# Editing a nanobody against the spectrin beta chain

The target, from the spectrin beta chain of Rhabditida: MMRRWEDRWEYLQLTRSMRLGDTSDLFRFMIMVRDLLLWMNEVKREMTSQERPKDVSGVELLMNNHQSLKAEIDAREENFNACISLGRDLLNRKHYASSEIEKKLIKLTTERAEMMRRWEDRWEYLQLSEFLIIRNFERTTSQLTEWQ

The starting nanobody, numbered sequentially like the target: DVQLVESGGGLVNPGGSLRLSCAASGRTFSEHAYGWFRQAPGKEREFVVAILRGGSTVDAVSLEGRFTISRDNAKNTVYLQINSLRPEDTAVYYCASIGPSQNVRRLLVGGADYWGQGTLVTVSS

In silico complex, binder last:
């Protein structure tokens, strides 16, 4: 909690310095949040494919693309950590926009968790699709062997 | 701790469509994956289609996409839509489920934790 300052000159200098730094850091934080949220929306859209793979070649291509997306997500981990740290630092300074900063931090972490959940769900789908395609091929091969 | 009850079976003409329902009881409906299986007379029970916990679906390649699974979490019900019915689709259709801690691959090979009693679908020839 900020205590009342009796020395007007010292108070004005501290307040001015804190406000200039806080405003600059707030602007930086909001840009980082905006950029991460926009990027996460693009990642989620890439994972909304409706096409069903029909052969091993097709499902393996989709799996390779999905692993490349994971690498892109992992490469952004430092950006997330920096954004979260800046937001938490601003909250610790009892920034005048603390309510909005807290909302953005919740949104950021919630959207990241949802993005990762969707990545894992789609990875499971692709693995099961490959399993079913291979199983069908093995059944067909078995039937041809019995014929001979 | 999950009970499954299928309904909607009956006699249908070739080329027709049918929608089966699977009512699930228990507190964990949305945490399970669900599948449909069928067993024709004199044949082994075979996998038809499954819906994963995240909502994606997988189906048996040999069934040519004629079978669609969906679920309604509000009604604790899983559905099977069967289109372009053929006499070869005549079978007892079973609903099955597998819990959240189990590998869904087990469901696809018939290793489900819970099974319904089945509903008969007859396609006239």
């Amino acid at each position: 909690m900020m205590r009342r300052w009796e020395d007007r000159w010292e108070y004005l200098q501290l307040t001015r310095s804190m406000r200039l730094g806080d405003t600059s850091d707030l602007f930086r934080f909001m840009i980082m949040v905006r950029d991460l949220l926009l990027w996460m929306n693009e990642v989620k859209r890439e994972m909304t494919s409706q096409e069903r793979p029909k052969d091993v070649s097709g499902v393996e291509l989709l799996m390779n693309n999905h692993q490349s997306l994971k690498a892109e997500i992992d490469a952004r981990e430092e950006n997330f950590n920096a954004c979260i740290s800046l937001g938490r630092d601003l909250l610790n300074r009892k920034h005048y926009a603390s309510s909005e900063i807290e909302k953005k931090l919740i949104k950021l972490t919630t959207e990241r968790a949802e993005m990762m959940r969707r990545w894992e769900d789609r990875w499971e789908y692709l693995q099961l699709s490959e399993f079913l395609i291979i199983r069908n091929f093995e059944r067909t091969t078995s039937q041809l062997t019995e014929w001979q | 701790d999950v009970q499954l009850v299928e309904s909607g079976g009956g006699l249908v003409n070739p080329g027709g469509s049918l929608r089966l329902s699977c009512a699930a009881s228990g507190r964990t409906f949305s945490e399970h994956a669900y599948g449909w299986f069928r067993q024709a007379p004199g044949k082994e029970r075979e996998f038809v289609v499954a819906i994963l916990r995240g909502g994606s679906t997988v189906d048996a390649v040999s069934l040519e996409g004629r079978f669609t699974i969906s679920r309604d979490n509000a009604k604790n019900t899983v559905y099977l839509q069967i289109n372009s019915l053929r006499p070869e689709d005549t079978a007892v259709y079973y609903c099955a489920s597998i819990g959240p801690s189990q590998n869904v691959r087990r469901l696809l090979v018939g290793g489900a934790d819970y099974w319904g009693q089945g509903t008969l679908v007859t396609v006239s020839s």

All structures here are modeled, and the binding effects estimated from them have not been tested by experiment.

## Round 1: positions 53 and 105

The binder's Arg53, in CDR2, forms a salt bridge with target Glu124, and its Arg105, in CDR3, rests against target Phe131. What follows from changing arginine 53 to glutamine and arginine 105 to glycine?

Prediction: The pair is predicted to be strongly deleterious, so the starting design remains the parent. The variant has no reliable modeled pose. Losing a charge pair, losing packing or loosening CDR3 could each contribute.

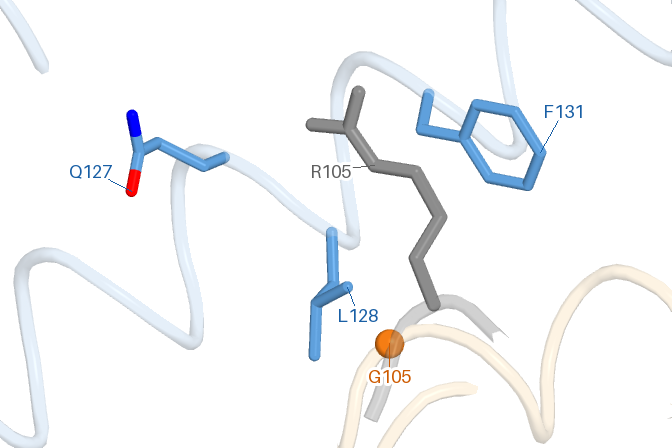
Arginine 105 to glycine, laid onto the parent's pose near target Gln127, Leu128 and Phe131, with the old side chain gray, the new one orange and target residues blue. Throughout, dashed lines are the polar contacts of just the one model drawn; the text counts only contacts that most of the models share.

## Round 2: position 57

Thr57, in the binder's CDR2, only grazes target Tyr125. How does threonine 57 to tryptophan fare?

Prediction: This edit is predicted to be beneficial and gives the new parent. Trp57 lies against target Arg52, a loop residue, and makes a backbone hydrogen bond with it. A broad aromatic ring probably suits arginine's flat, charged end.

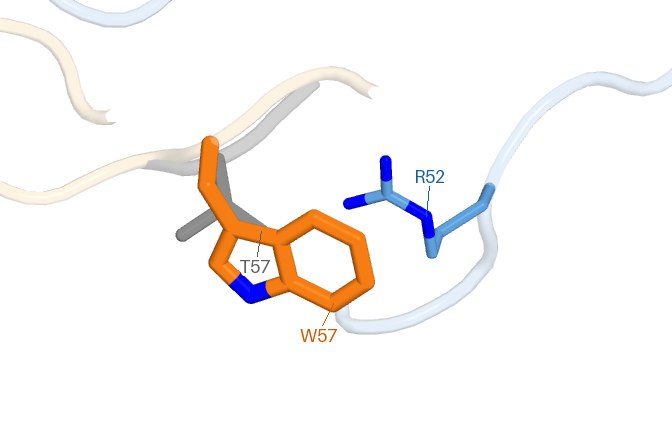
Threonine 57 to tryptophan, beside target Arg52.

## Round 3: position 57

The parent's Trp57 has packing and a backbone hydrogen bond with target Arg52. What does tryptophan 57 to arginine do?

Prediction: The parent stays, as the edit is predicted to be deleterious. Arg57 loses hold of target Arg52 and just brushes Tyr125. The missing ring is a likely cause, perhaps compounded by like charges.

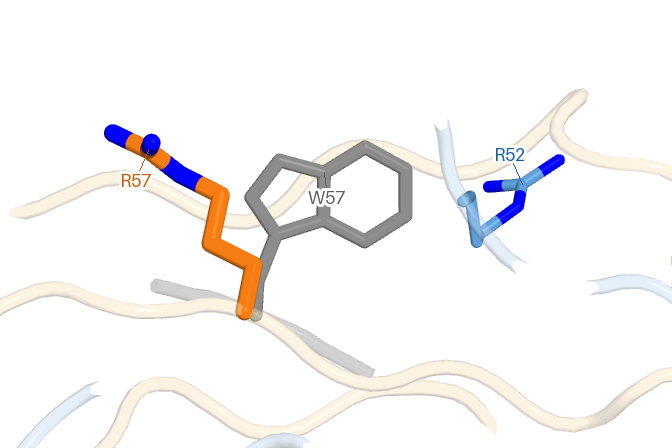
Tryptophan 57 to arginine, with target Arg52.

## Round 4: position 108

The binder's Leu108, in CDR3, sits against target Leu128, Phe131 and Leu132 and makes a backbone hydrogen bond with Arg135. What comes of leucine 108 to methionine?

Prediction: Methionine is predicted to be deleterious and is dropped. It touches the same hydrophobic residues, without the hydrogen bond. The contacts do not settle the cause, but a long, flexible chain may fit less snugly than a compact, branched one.

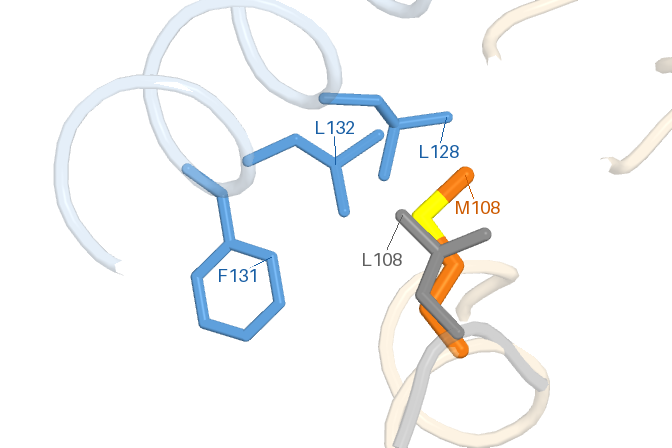
Leucine 108 to methionine, among target Leu128, Phe131 and Leu132.

## Round 5: positions 53 and 105

The parent's Arg53 pairs with target Glu124, and its Arg105 leans on Phe131. What about arginine 53 to valine with arginine 105 to glutamate?

Prediction: Together they are predicted to be deleterious, and neither is kept. Val53 finds no stable contact, Glu105 still meets Phe131, and binder Val109 gains packing on target Arg135. The lost salt bridge may matter, but so may the charge reversal.

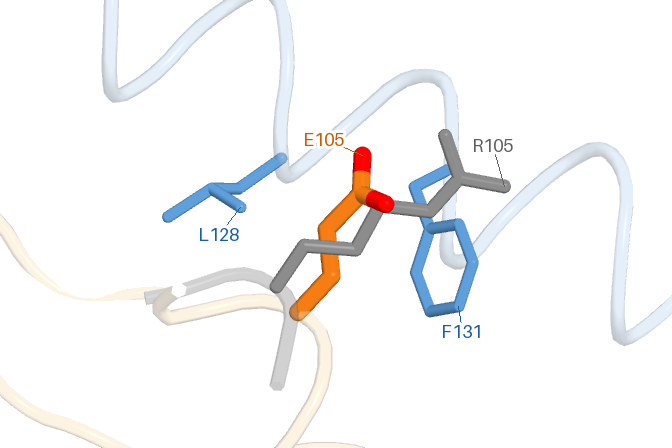
Arginine 105 to glutamate, near target Leu128 and Phe131.

## Round 6: position 58

Val58, in the binder's CDR2, nestles against target Tyr125 and Leu132. What is the effect of valine 58 to glutamine?

Prediction: The effect is predicted to be strongly deleterious, and the parent stands. Gln58 hydrogen bonds to target Arg52, Ser129 and the Tyr125 backbone while packing along the helix. However, binder Trp57 loses target Arg52, and binder Val61 loses Ile133. New polar contacts, including some from binder Asp59 and Arg105, apparently cannot repay crowding a largely hydrophobic spot with an amide.

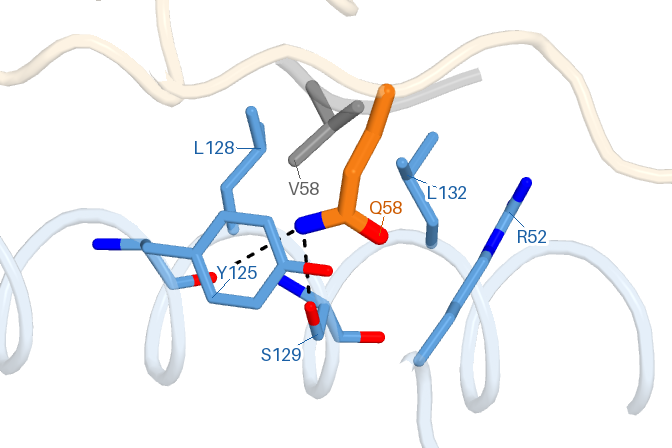
Valine 58 to glutamine, with target Arg52, Tyr125, Leu128, Ser129 and Leu132.

## Round 7: position 57

The parent's Trp57 rests on target Arg52 and shares a backbone hydrogen bond with it. How does tryptophan 57 to tyrosine compare?

Prediction: Tyrosine is predicted to be neutral, so tryptophan stays. Tyr57 preserves both interactions, suggesting that an aromatic face matters more than the particular ring.

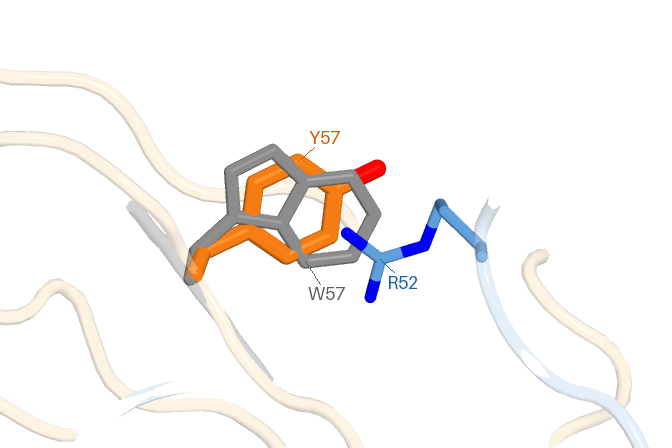
Tryptophan 57 to tyrosine, beside target Arg52.

## Round 8: position 108

The binder's Leu108 covers target Leu128, Phe131 and Leu132, with a backbone hydrogen bond to Arg135. What happens with leucine 108 to tyrosine?

Prediction: This edit is predicted to be deleterious and is set aside. Tyr108 keeps Phe131 and Leu132, packs against Arg135 and hydrogen bonds to target Arg139, but leaves Leu128. Binder Val104 gains target Glu124, while binder Leu52 and Val61 lose Leu128 and Ile133, respectively. The bulky ring seems to shift the surrounding fit.

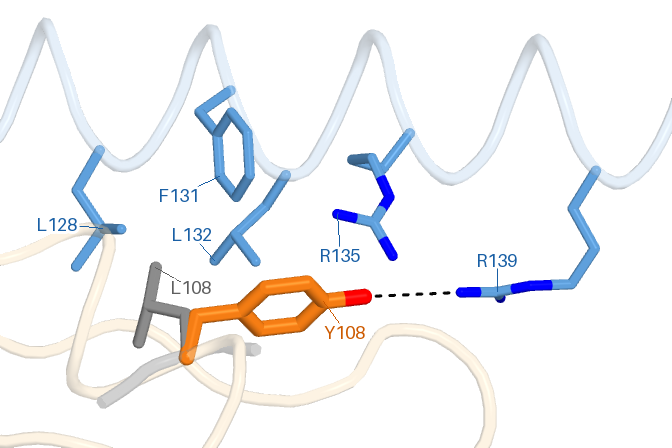
Leucine 108 to tyrosine, with target Leu128, Phe131, Leu132, Arg135 and Arg139.

## Round 9: position 57

The parent's Trp57 holds target Arg52 through packing and a backbone hydrogen bond. Where does tryptophan 57 to leucine lead?

Prediction: Leucine is predicted to be deleterious, leaving the parent unchanged. It loses Arg52 and only skims target Tyr125. Hydrophobicity alone seems insufficient: of the residues tried here, only the aromatics engage the arginine.

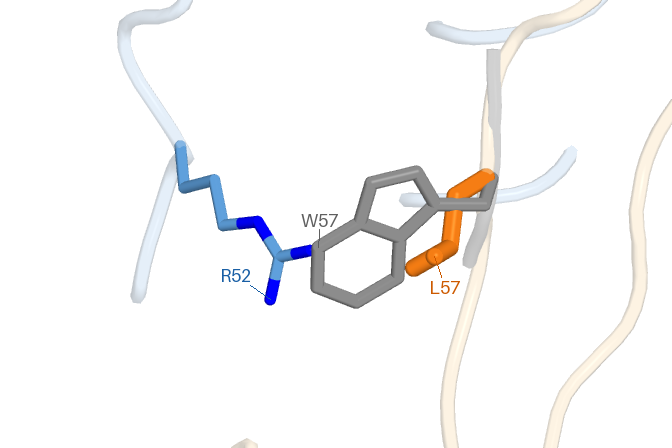
Tryptophan 57 to leucine, with target Arg52.

## Round 10: position 108

The binder's Leu108 contacts target Leu128, Phe131 and Leu132, plus Arg135 through a backbone hydrogen bond. How about leucine 108 to valine?

Prediction: The swap is predicted to be neutral, and leucine is retained. Val108 keeps the hydrophobic contacts, and binder Val104 gains target Glu124. The hydrogen bond disappears without evident cost, so compact, branched shape probably explains this position's preferences better.

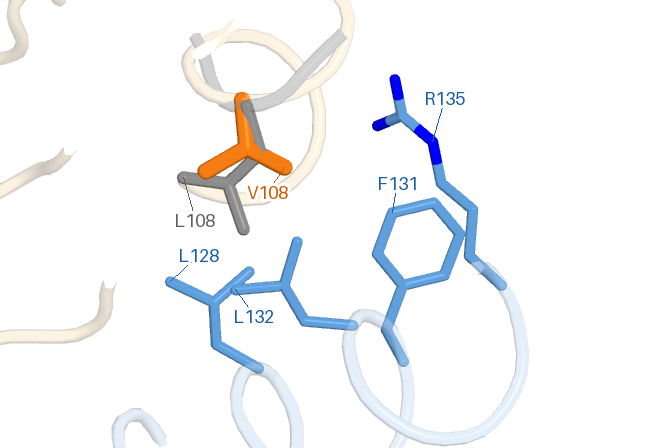
Leucine 108 to valine, among target Leu128, Phe131, Leu132 and Arg135.

## Round 11: positions 56 and 109

The binder's Ser56, in CDR2, touches target Tyr125, and its Val109, in CDR3, touches Phe131. What results from serine 56 to histidine with valine 109 to aspartate?

Prediction: The combination is predicted to be beneficial and becomes the parent. His56 spans target Asp121, Arg122 and Tyr125, while Asp109 trades Phe131 for a salt bridge with target Arg135. Wider packing and charge pairing could both help, but this round cannot separate them.

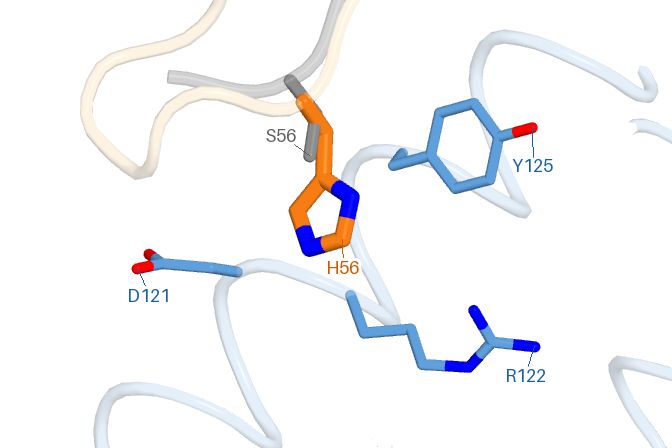
Serine 56 to histidine, with target Asp121, Arg122 and Tyr125.

## Round 12: position 105

The parent's Arg105 lies against target Phe131. What does arginine 105 to lysine bring?

Prediction: Lysine is predicted to be neutral and is not adopted. It also rests on Phe131, so either long, positive side chain appears to serve.

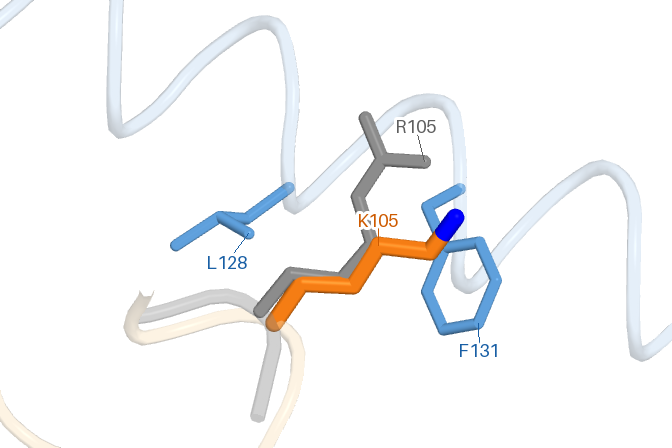
Arginine 105 to lysine, near target Leu128 and Phe131.

## Round 13: position 56

The binder's His56 reaches target Asp121, Arg122 and Tyr125. With binder Asp109 in place, what is the effect of histidine 56 to serine?

Prediction: Reverting is predicted to be deleterious, so histidine stays. Ser56 touches only Tyr125. This isolates a contribution from histidine, probably its wider coverage of the helix.

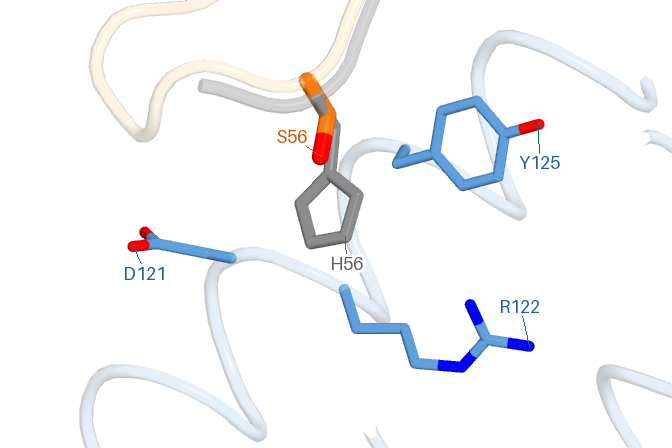
Histidine 56 to serine, with target Asp121, Arg122 and Tyr125.

## Round 14: positions 52 and 104

The binder's Leu52, in CDR2, meets target Glu124, Tyr125 and Leu128, and its Val104, in CDR3, meets Glu124 and Leu128. How do leucine 52 to tyrosine and valine 104 to alanine fare together?

Prediction: They are predicted to be strongly deleterious, and both are discarded. Tyr52 keeps leucine's partners, while Ala104 retains only Leu128. Binder Arg53 now contacts target Asp121 and the like-charged Arg117, binder His56 loses Asp121, and the Asp109 salt bridge breaks. The altered sizes may disturb both loops, though neither edit can be singled out.

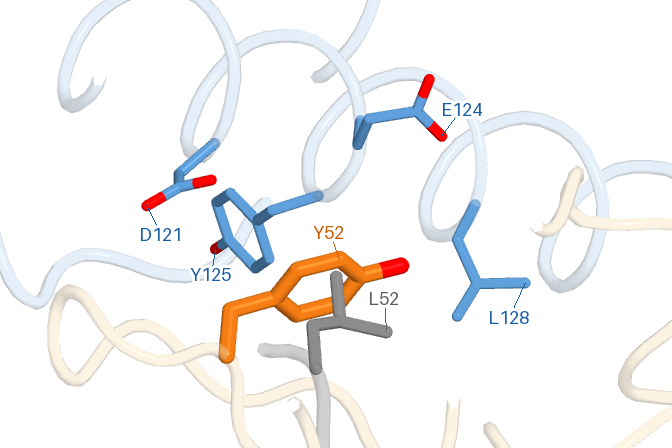
Leucine 52 to tyrosine, with target Asp121, Glu124, Tyr125 and Leu128.

## Round 15: position 54

Gly54, in the binder's CDR2, scarcely reaches target Arg117 and Asp121. What follows from glycine 54 to histidine?

Prediction: Histidine is predicted to be deleterious here, and the parent holds. It packs against Asp121 and hydrogen bonds to it, so the contacts do not explain the result. The ring may be too bulky for this part of the loop.

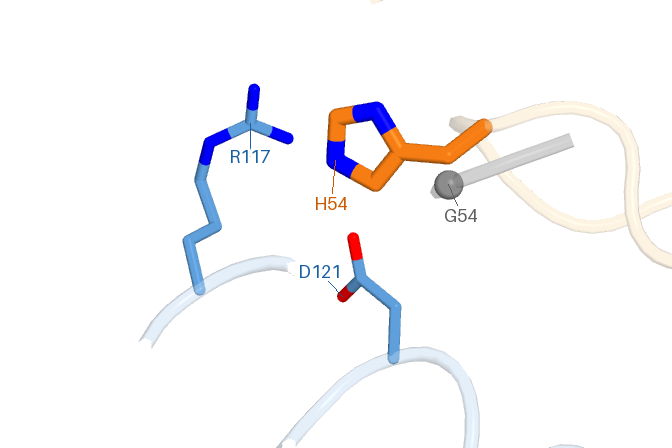
Glycine 54 to histidine, near target Arg117 and Asp121.

## Round 16: position 54

The parent's Gly54 makes only glancing contact with target Arg117 and Asp121. What follows from glycine 54 to serine?

Prediction: Serine is predicted to be beneficial and enters the parent. It settles against Asp121, plausibly adding contact without the bulk of histidine.

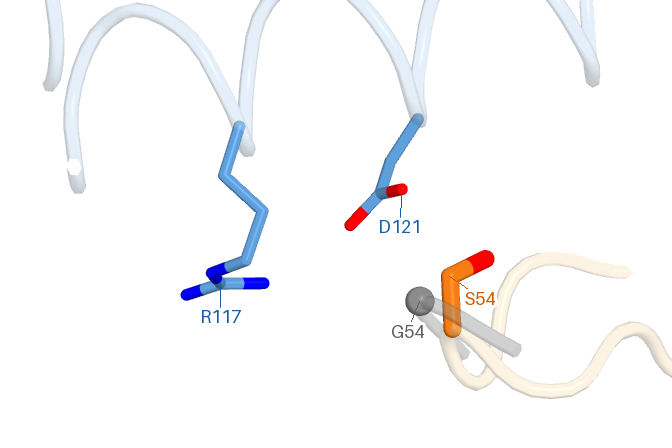
Glycine 54 to serine, near target Arg117 and Asp121.

## Round 17: position 56

The parent's His56 lies across target Asp121, Arg122 and Tyr125. How does histidine 56 to aspartate compare?

Prediction: The edit is predicted to be deleterious and is not carried forward. Asp56 keeps only Tyr125. Binder Arg53 gains a salt bridge with target Asp121, but binder Leu108 loses Leu128. Like serine, aspartate seems too short to cover this patch, and Asp121 may also repel it.

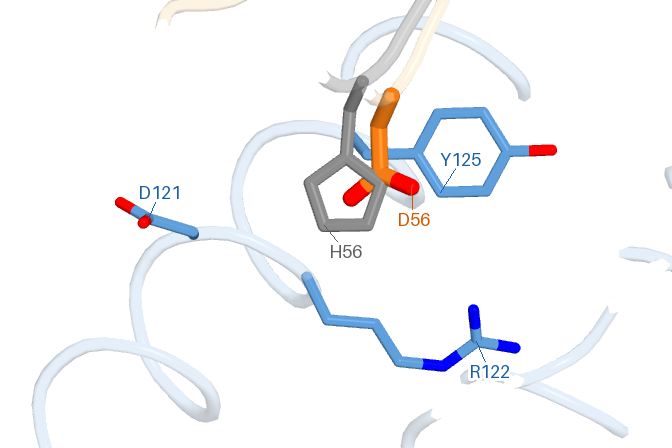
Histidine 56 to aspartate, with target Asp121, Arg122 and Tyr125.

## Round 18: position 104

In this parent, Val104 rests on target Leu128. What comes of valine 104 to asparagine?

Prediction: Asparagine is predicted to be neutral, and valine remains. Asn104 exchanges the Leu128 contact for a hydrogen bond to target Glu124, while binder Val58 loses Ser129. The gains and losses may roughly cancel.

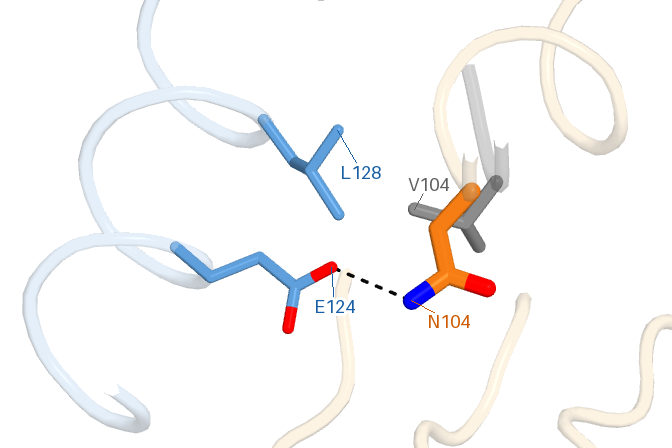
Valine 104 to asparagine, with target Glu124 and Leu128.

## What this target wants from a binder

The best design comes from round 16: DVQLVESGGGLVNPGGSLRLSCAASGRTFSEHAYGWFRQAPGKEREFVVAILRSGHWVDAVSLEGRFTISRDNAKNTVYLQINSLRPEDTAVYYCASIGPSQNVRRLLDGGADYWGQGTLVTVSS

It carries glycine 54 to serine, serine 56 to histidine, threonine 57 to tryptophan and valine 109 to aspartate. Together these are predicted to be strongly beneficial relative to the start, and the interface is modeled with confidence.

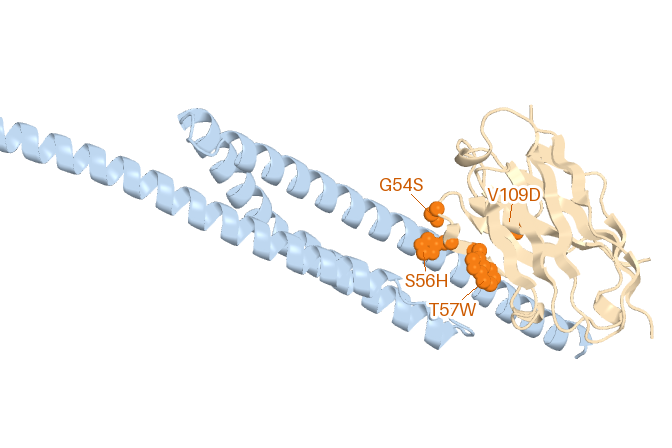
The final complex, with the target pale blue, the binder pale orange and side chains that differ from the start as orange spheres.

The predictions favor compact hydrophobic side chains over target Tyr125, Leu128, Phe131 and Leu132: valine at binder position 58 and leucine or valine at 108. Binder Leu52 and the framework residues Phe47 and Val61 extend this packing, though none was edited alone.

Around that core, they favor an aromatic at binder position 57 against target Arg52, histidine at 56 across target Asp121, Arg122 and Tyr125, and a small serine at 54. Binder Asp59 and Asp109 pair with target Arg52 and Arg135, respectively, although their individual value is untested. Position 105 accepts arginine or lysine, and 104 valine or asparagine.

The predictions disfavor glutamine at binder position 58, methionine or tyrosine at 108, arginine or leucine at 57, serine or aspartate at 56, and histidine at 54. The paired edits at 53 and 105, and at 52 and 104, are also disfavored. In these models, a new hydrogen bond is no guarantee of improvement, especially when neighboring packing is lost.